The target was cytokinin riboside 5'-monophosphate phosphoribohydrolase from Bdellovibrio sp. NC01.

Target sequence: MKRICVYCASSTGTNPNFAKVAKELGHLLAQKNIELVYGGANVGIMGILADAVMEKGGKVIGVMPQKLVDIEKAHKNLPDLRIVNDMHERKATMAALADAFIALPGGFGTLEELFEVLTWAQIGYHQKPIAIIDVDGFYSHLQQFVDHATAVGLVKPETAKGFELSFSASEGLAKLLKET

Starting minibinder sequence: SAARRRRERLAKMLDMLELFSAFMDMMAERLERDPDASEEDKRGAREMAEMYRSKVREYRAKLRAQ

Modelled complex:
């Protein structure tokens, strides 16, 4: 396992445990000599995560579309910030660099990224493992929705298995390392 | 055959898009009823939900054309 792509929020949210888990994950990645691939912002959970990796001597690759550099406040302290043409290239570049994926709590952009990478796995575009790290029930509504859709026969059990939650940074990382 | 594999990939993609679109609709509806949600958040959720409904329609059309 060389690199992990992490999807997370450009804000910090109201629960201080969102930032705490992101910091724990960043420290664990650095400790295990795993490079972070992320969206390249210096704000919110994204900034906290990247800074946590770097403060422990780990490596970070940020990927940012030119049009979003000012809007998402590109992390100018990154040694490796890659500017791409659009969101499609951003997501493709992040996925190509990574051996595995993590979703932390985040907004609709994070959810869209999570669903896309899960879809790619379902259709066979990749075999890379995916972890969803829940923090204090943030993902409980998604899990309830998937469970209900499965129970009424609209989602296959094998598809629902891709939405399995981890409940700490260490548990999520352990899932990815075990599946490789 | 290659045509059969393409159809199967489109069907799986549509299944995932329909799941996500339904989830976005549910979240947008919840946000509309939340008195503490800003009008900007409500608008953003509606726009995202409509975007995924459009993607679902697009992929349904692609599947029918196969």
């Amino acid at each position: 396992m060389k690199r992990i792509c992490v999807y997370c929020a450009s804000s910090t949210g109201t629960n201080p445990n969102f930032a705490k888990v992101a910091k724990e994950l960043g420290h664990l990645l650095a400790q295990k000599n795993i490079e972070l691939v992320y969206g390249g912002a210096n704000v919110g959970i994204m900034g906290i995560l990247a800074d946590a990796v770097m403060e422990k001597g780990g490596k970070v690759i940020g990927v940012m579309p030119q049009k979003l550099v000012d809007i998402e406040k590109a992390h100018k302290n990154l040694p490796d910030l890659r500017i791409v043409n659009d969101m499609h290239e951003r997501k493709a570049t992040m996925a190509a660099l990574a051996d595995a994926f993590i979703a932390l709590p985040g907004g609709f952009g994070t959810l869209e990224e999570l669903f896309e990478v899960l879809t790619w796995a379902q259709i066979g575009y990749h075999q890379k493992p995916i972890a969803i790290i829940d923090v204090d029930g943030f993902y409980s509504h998604l899990q309830q929705f998937v469970d209900h859709a499965t129970a009424v026969g609209l989602v296959k059990p094998e598809t629902a298995k891709g939405f399995e939650l981890s409940f700490s940074a260490s548990e999520g990382l352990a899932k990815l390392l075990k599946e490789t | 055959s290659a045509a059969r594999r393409r159809r199967e990939r489109l069907a799986k993609m549509l299944d995932m898009l329909e799941l996500f679109s339904a989830f976005m609709d549910m979240m947008a509806e919840r946000l509309e009823r939340d008195p503490d949600a800003s009008e900007e958040d409500k608008r953003g959720a509606r726009e995202m939900a409509e975007m995924y409904r459009s993607k679902v329609r697009e992929y349904r059309a692609k599947l029918r054309a196969q």

All structures and binding effects described here came from computation rather than measurement.

The first mutant, F20M, was predicted to bind more weakly than the starting design. F20, on the binder's first helix, had packed against target L111, E112 and F115. Methionine is also hydrophobic, but being narrower and more flexible, it may have filled that space less well. The mutant could not be placed reliably on the target, so its own contacts were unknown.

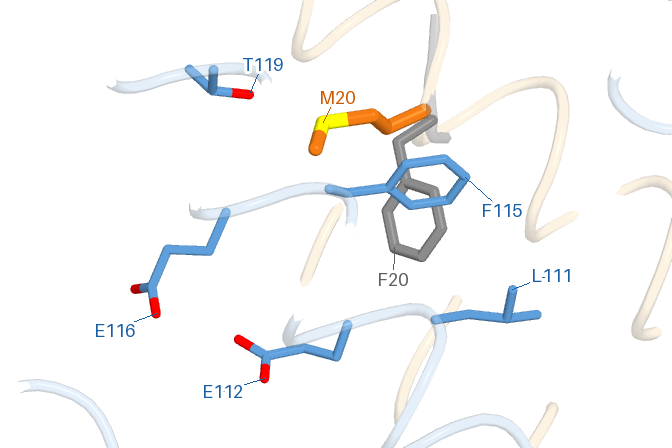
F20M near target L111, E112 and F115, with the old side chain in gray, the new one in orange and target residues in blue. Dashes in these pictures mark polar contacts in a single prediction; the discussion ignores those that don't recur across predictions.

With M13Q+F20I, predicted binding was weaker than at the start. Binder M13, earlier in the same helix, had rested on target T119 and I123. Glutamine made that position polar, while isoleucine replaced the flat ring at 20 with a short, branched side chain. The modelled complex was uncertain, and either edit could have been responsible.

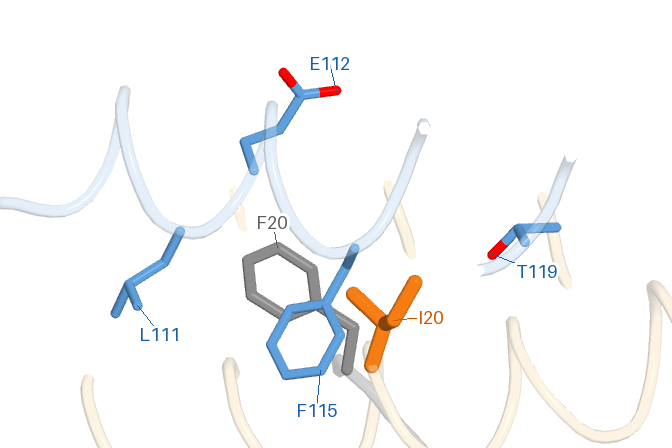
F20I beside target L111, E112, F115 and T119.

L19P+F23G also gave weaker predicted binding, with no dependable binding arrangement. Binder L19 had contacted target F115, F145, V155 and F163, and binder F23 had lain against L142 and F145. Proline disrupts a helix's backbone hydrogen bonds and glycine has no side chain, so the pair probably cost both helix stability and hydrophobic packing.

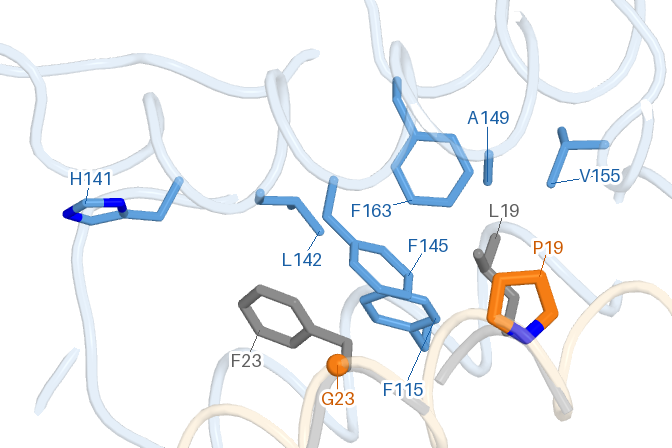
L19P+F23G laid onto the earlier design's pose, near target F115, L142, F145, V155 and F163.

A22G+M26Y was predicted to bind more tightly than the start and became the best design so far. Both first-helix positions had packed on target F145. G22 now only grazed that residue, while Y26 kept the contact. Tyrosine may have offered the target's ring a broader surface than methionine did, although the two edits were never tested apart.

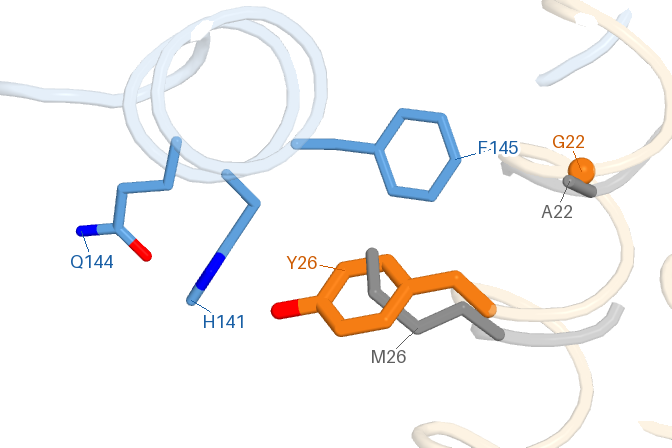
A22G+M26Y beside target H141, Q144 and F145.

Predicted binding was weaker for M13V+F20L than for the best design so far. Both replacements were hydrophobic, but valine has less reach than the methionine that had met target T119 and I123, and leucine lacks the flat face of F20. Poorer fit was a plausible cause, though the mutant's position on the target was too uncertain to show it.

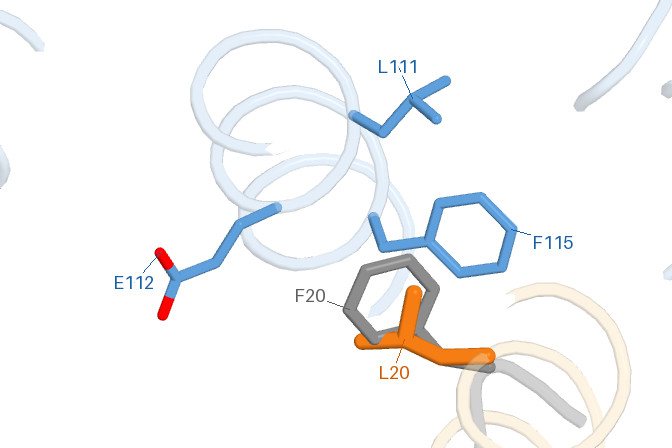
F20L next to target L111, E112 and F115.

F23L was predicted to bind much more weakly, and no convincing complex emerged. As a single edit, it showed how sensitive binder position 23 was. Leucine kept the hydrophobic character, so the size and shape of the phenyl ring probably mattered for packing against target L142 and F145.

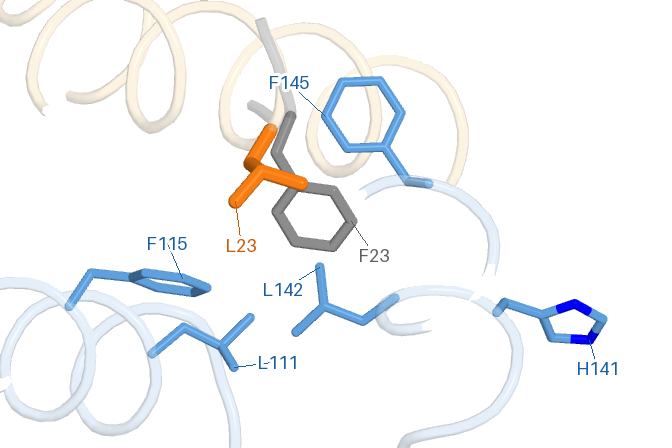
F23L among target L111, F115, H141, L142 and F145.

M13Y+F20M left predicted binding about the same, and the best design so far was retained. Y13 packed on target T119 and I123 as methionine had. M20 kept F115 but lost L111 and E112, and binder Y52 lost its hydrogen bond to E112. Methionine at 20 was thus tolerable in this setting. Y13 may have compensated, but this mutant also carried A22G+M26Y, which the first mutant had lacked.

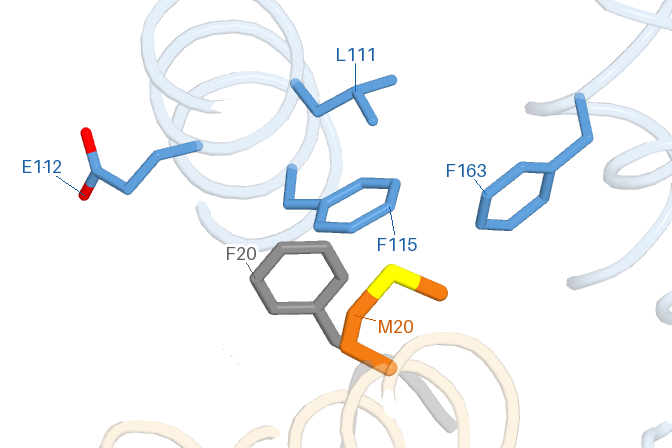
F20M with target L111, E112, F115 and F163.

For F20V, predicted binding was weaker and the binder's placement was unresolved. Valine was probably too short to span target L111, E112 and F115 as phenylalanine had. It also favors helices less than most hydrophobic residues do.

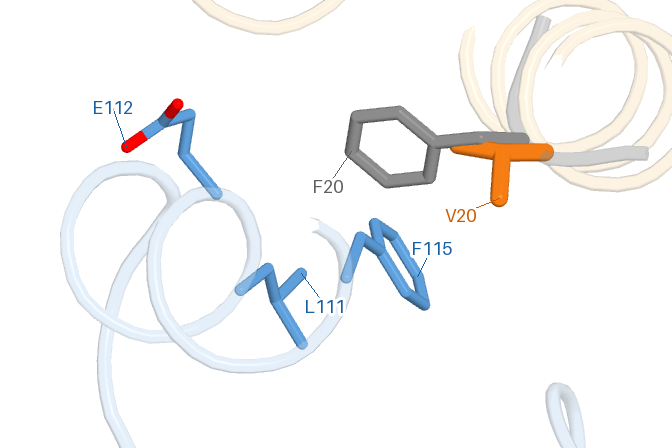
F20V facing target L111, E112 and F115.

F23S+A45L+M48V was predicted to bind far more weakly, with no trustworthy model of its contacts. Serine put a small polar group where F23 had met target L142 and F145. On the binder's second helix, A45 and M48 had both packed on target F108, and the edits enlarged one and shortened the other. Losing F23 could have been enough, given F23L, but the effects could not be separated.

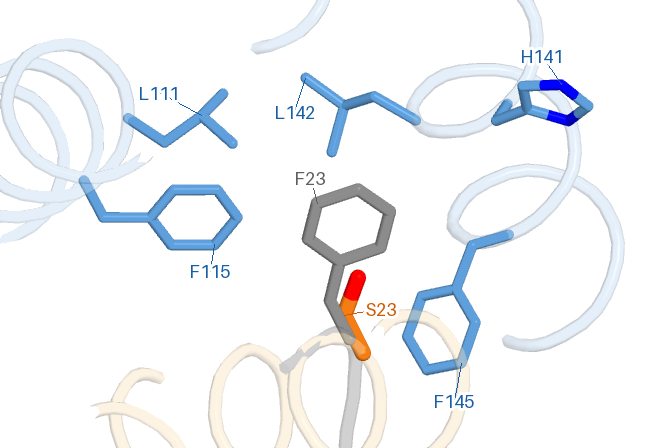
F23S laid onto the earlier design's pose, near target H141, L142 and F145.

Y52F made predicted binding weaker. Y52, on the binder's second helix, had both packed against target E112 and hydrogen bonded to it. Phenylalanine keeps the ring and lacks only the hydroxyl, which suggested that the hydrogen bond was useful here. The mutant's own contacts could not be established.

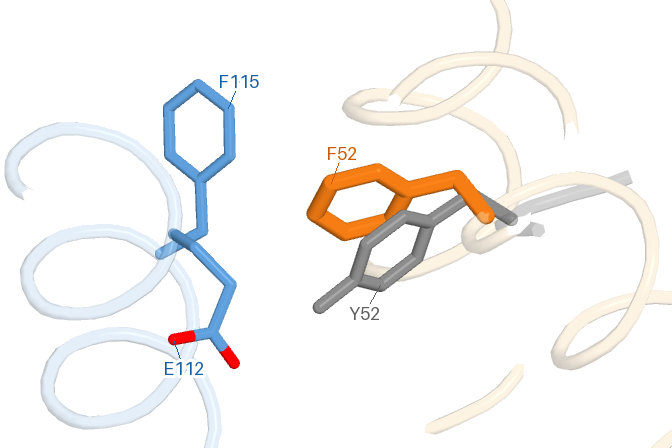
Y52F beside target E112 and F115.

With M51K, predicted binding was much stronger, and this mutant became the best design so far. M51, on the second helix, had made no lasting contact with the target, whereas K51 formed a salt bridge with target E112. Binder M48 also gained packing on E112, and binder M16 on target F115. Pairing a positive charge with the glutamate likely drove the gain, perhaps also seating the helices more snugly.

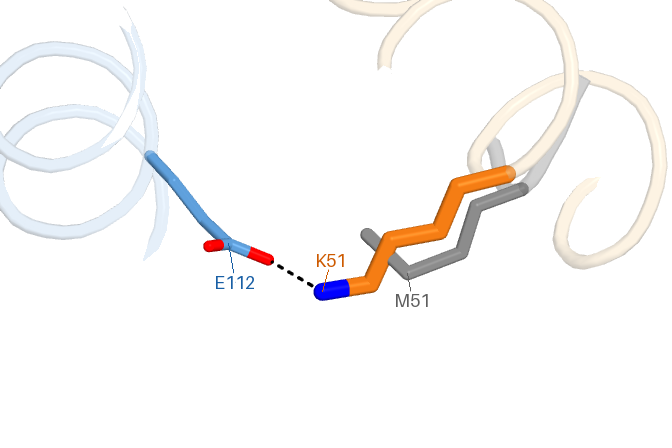
M51K and target E112.

R9M+D15E+K62L produced essentially no change in predicted binding and was not carried forward. On the first helix, M9 packed on target I123, which R9 had only brushed. D15 had had no persistent contact, but the longer E15 packed on target K156 and T159 and hydrogen bonded to T159 and the K156 backbone. Position 62, on the second helix, made no stable contact before or after. The added contacts did not explain the unchanged outcome.

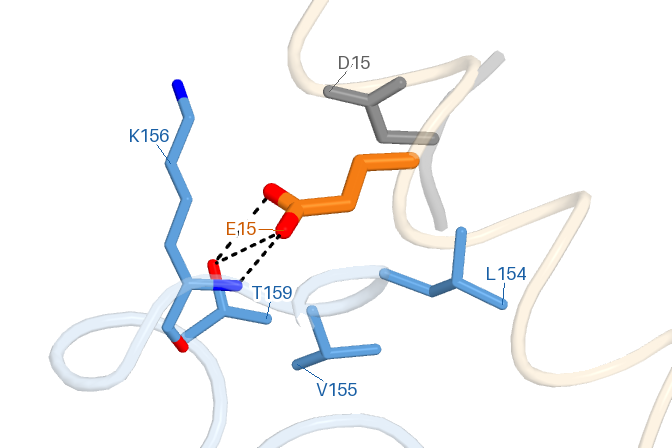
D15E near target L154, V155, K156 and T159.

F23W+M24L+L31A was predicted to bind much more weakly. Binder F23 had by then been touching target H141 as well as L142 and F145. W23 traded H141 for L111, and binder Y26 lost its packing on F145. Further along the first helix, L24 still met target F108, while A31 lost leucine's faint contact with it. The bulky tryptophan may have disturbed the fit around F145, though the other edits could have contributed.

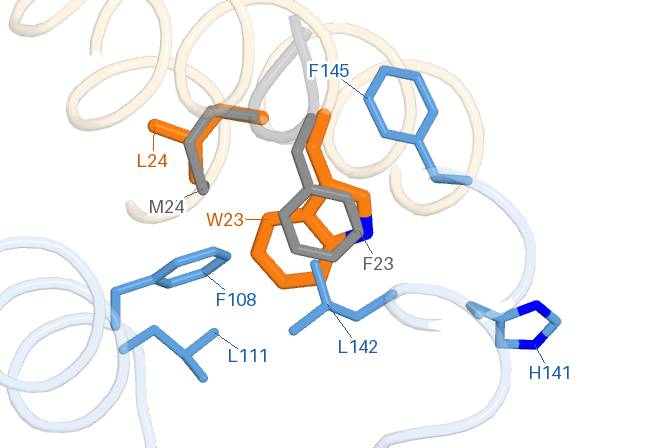
F23W+M24L among target F108, L111, H141, L142 and F145.

Predicted binding was weaker with M16S. From the first helix, M16 had reached across target F115, L118, T119, Q122 and F163, while serine retained only F115 and T119. A long, flexible, nonpolar side chain apparently suited this broad patch better than a short polar one.

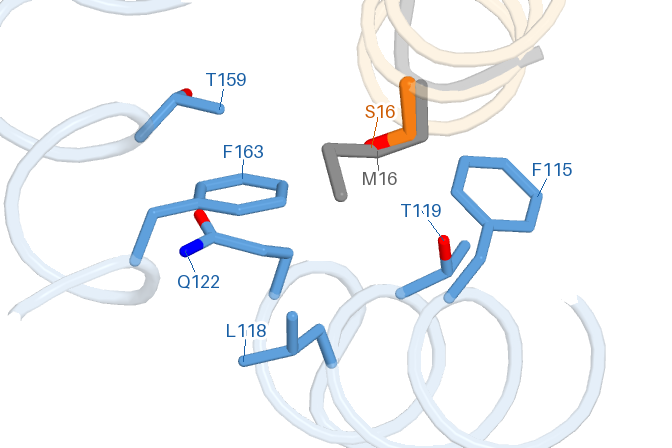
M16S facing target F115, L118, T119, Q122 and F163.

L19F was also predicted to bind more weakly. Phenylalanine kept leucine's contacts with target F145 and F163, but exchanged F115 and V155 for L142 and V146. The larger ring seemed to sit differently in this hydrophobic hollow, and the new partners apparently did not make up for those lost.

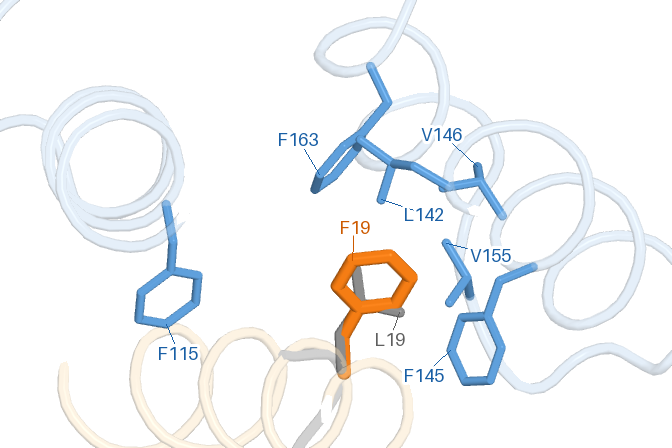
L19F surrounded by target F115, L142, F145, V146, V155 and F163.

For M13E+D15E+G44D, predicted binding was stronger, making it the best design so far. E13 packed on target I123, whereas M13 had by then rested on T119. E15 again packed on K156 and T159 and hydrogen bonded to T159 and the K156 backbone. On the second helix, D44 packed on target F108, which glycine had scarcely reached. Binder R9 also gained contact with target Y125, and binder M27 with F108. Fuller coverage of F108 may have helped, but no edit could be credited alone, especially as E15 had made the same contacts earlier with no net gain.

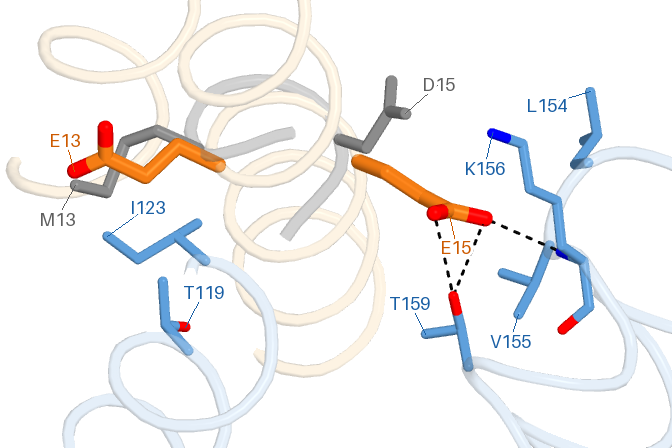
D15E and M13E near target T119, I123, K156 and T159.

F23L+A45R gave much weaker predicted binding and no reliable complex. Leucine again replaced the ring that had packed on target H141, L142 and F145, and arginine put a long, charged side chain where binder A45 had met target F108. F23L alone had already caused a large loss, so the effect of A45R remained unclear.

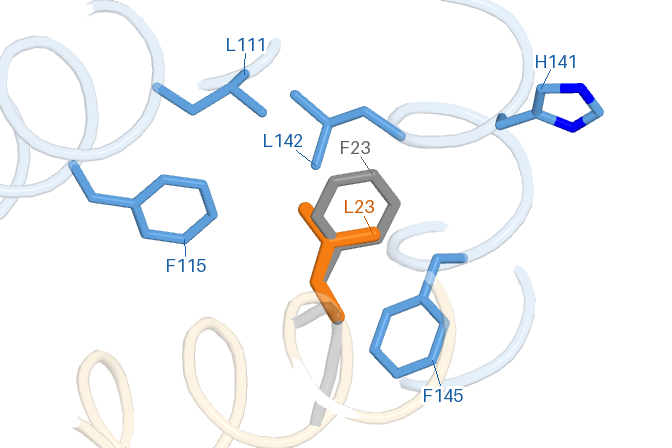
F23L laid onto the earlier design's pose, near target H141, L142 and F145.

The best design overall carried M13E+D15E+A22G+M26Y+G44D+M51K. It was predicted to bind much more tightly than the start, with a confidently modelled interface.

Final sequence: SAARRRRERLAKELEMLELFSGFMDYMAERLERDPDASEEDKRDAREMAEKYRSKVREYRAKLRAQ

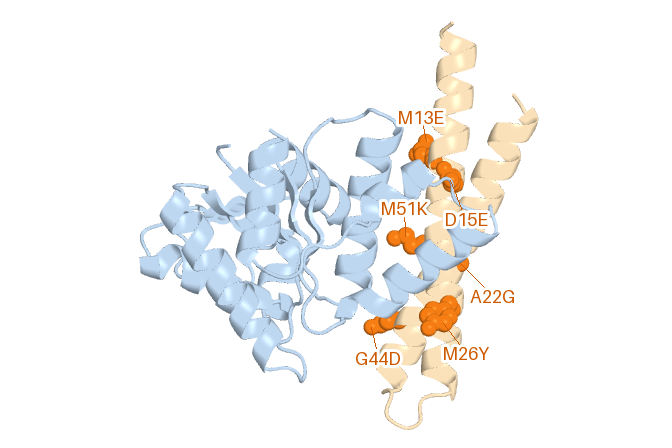
The whole final complex, with the target in pale blue, the binder in pale orange and side chains that differ from the start as orange spheres.

For this target, the predictions favored a closely fitted hydrophobic face on the binder's first helix. That meant long, nonpolar M16 against target F115, L118, T119 and F163, medium-sized L19 between F115 and F145, F20 against L111, E112 and F115, and F23 against H141, L142 and F145. Every mutant that replaced F23 lost predicted binding, while position 20 tolerated methionine in one combination. Binder M24, M27, L31, D44, A45 and M48 covered target F108, though their individual preferences were not isolated.

Around that core, the predictions favored polar partners for target E112: a positive charge at binder position 51, the clearest single gain, and the tyrosine hydroxyl at 52. Y26 on target F145 and E15 at target K156 and T159 were favored only as parts of combined edits, and binder R30 supplied an untested hydrogen bond to target H141. The changes to avoid, according to the predictions, were shrinking M16, enlarging L19, putting valine at 20, replacing F23 and removing the Y52 hydroxyl, and probably also placing proline within the first helix.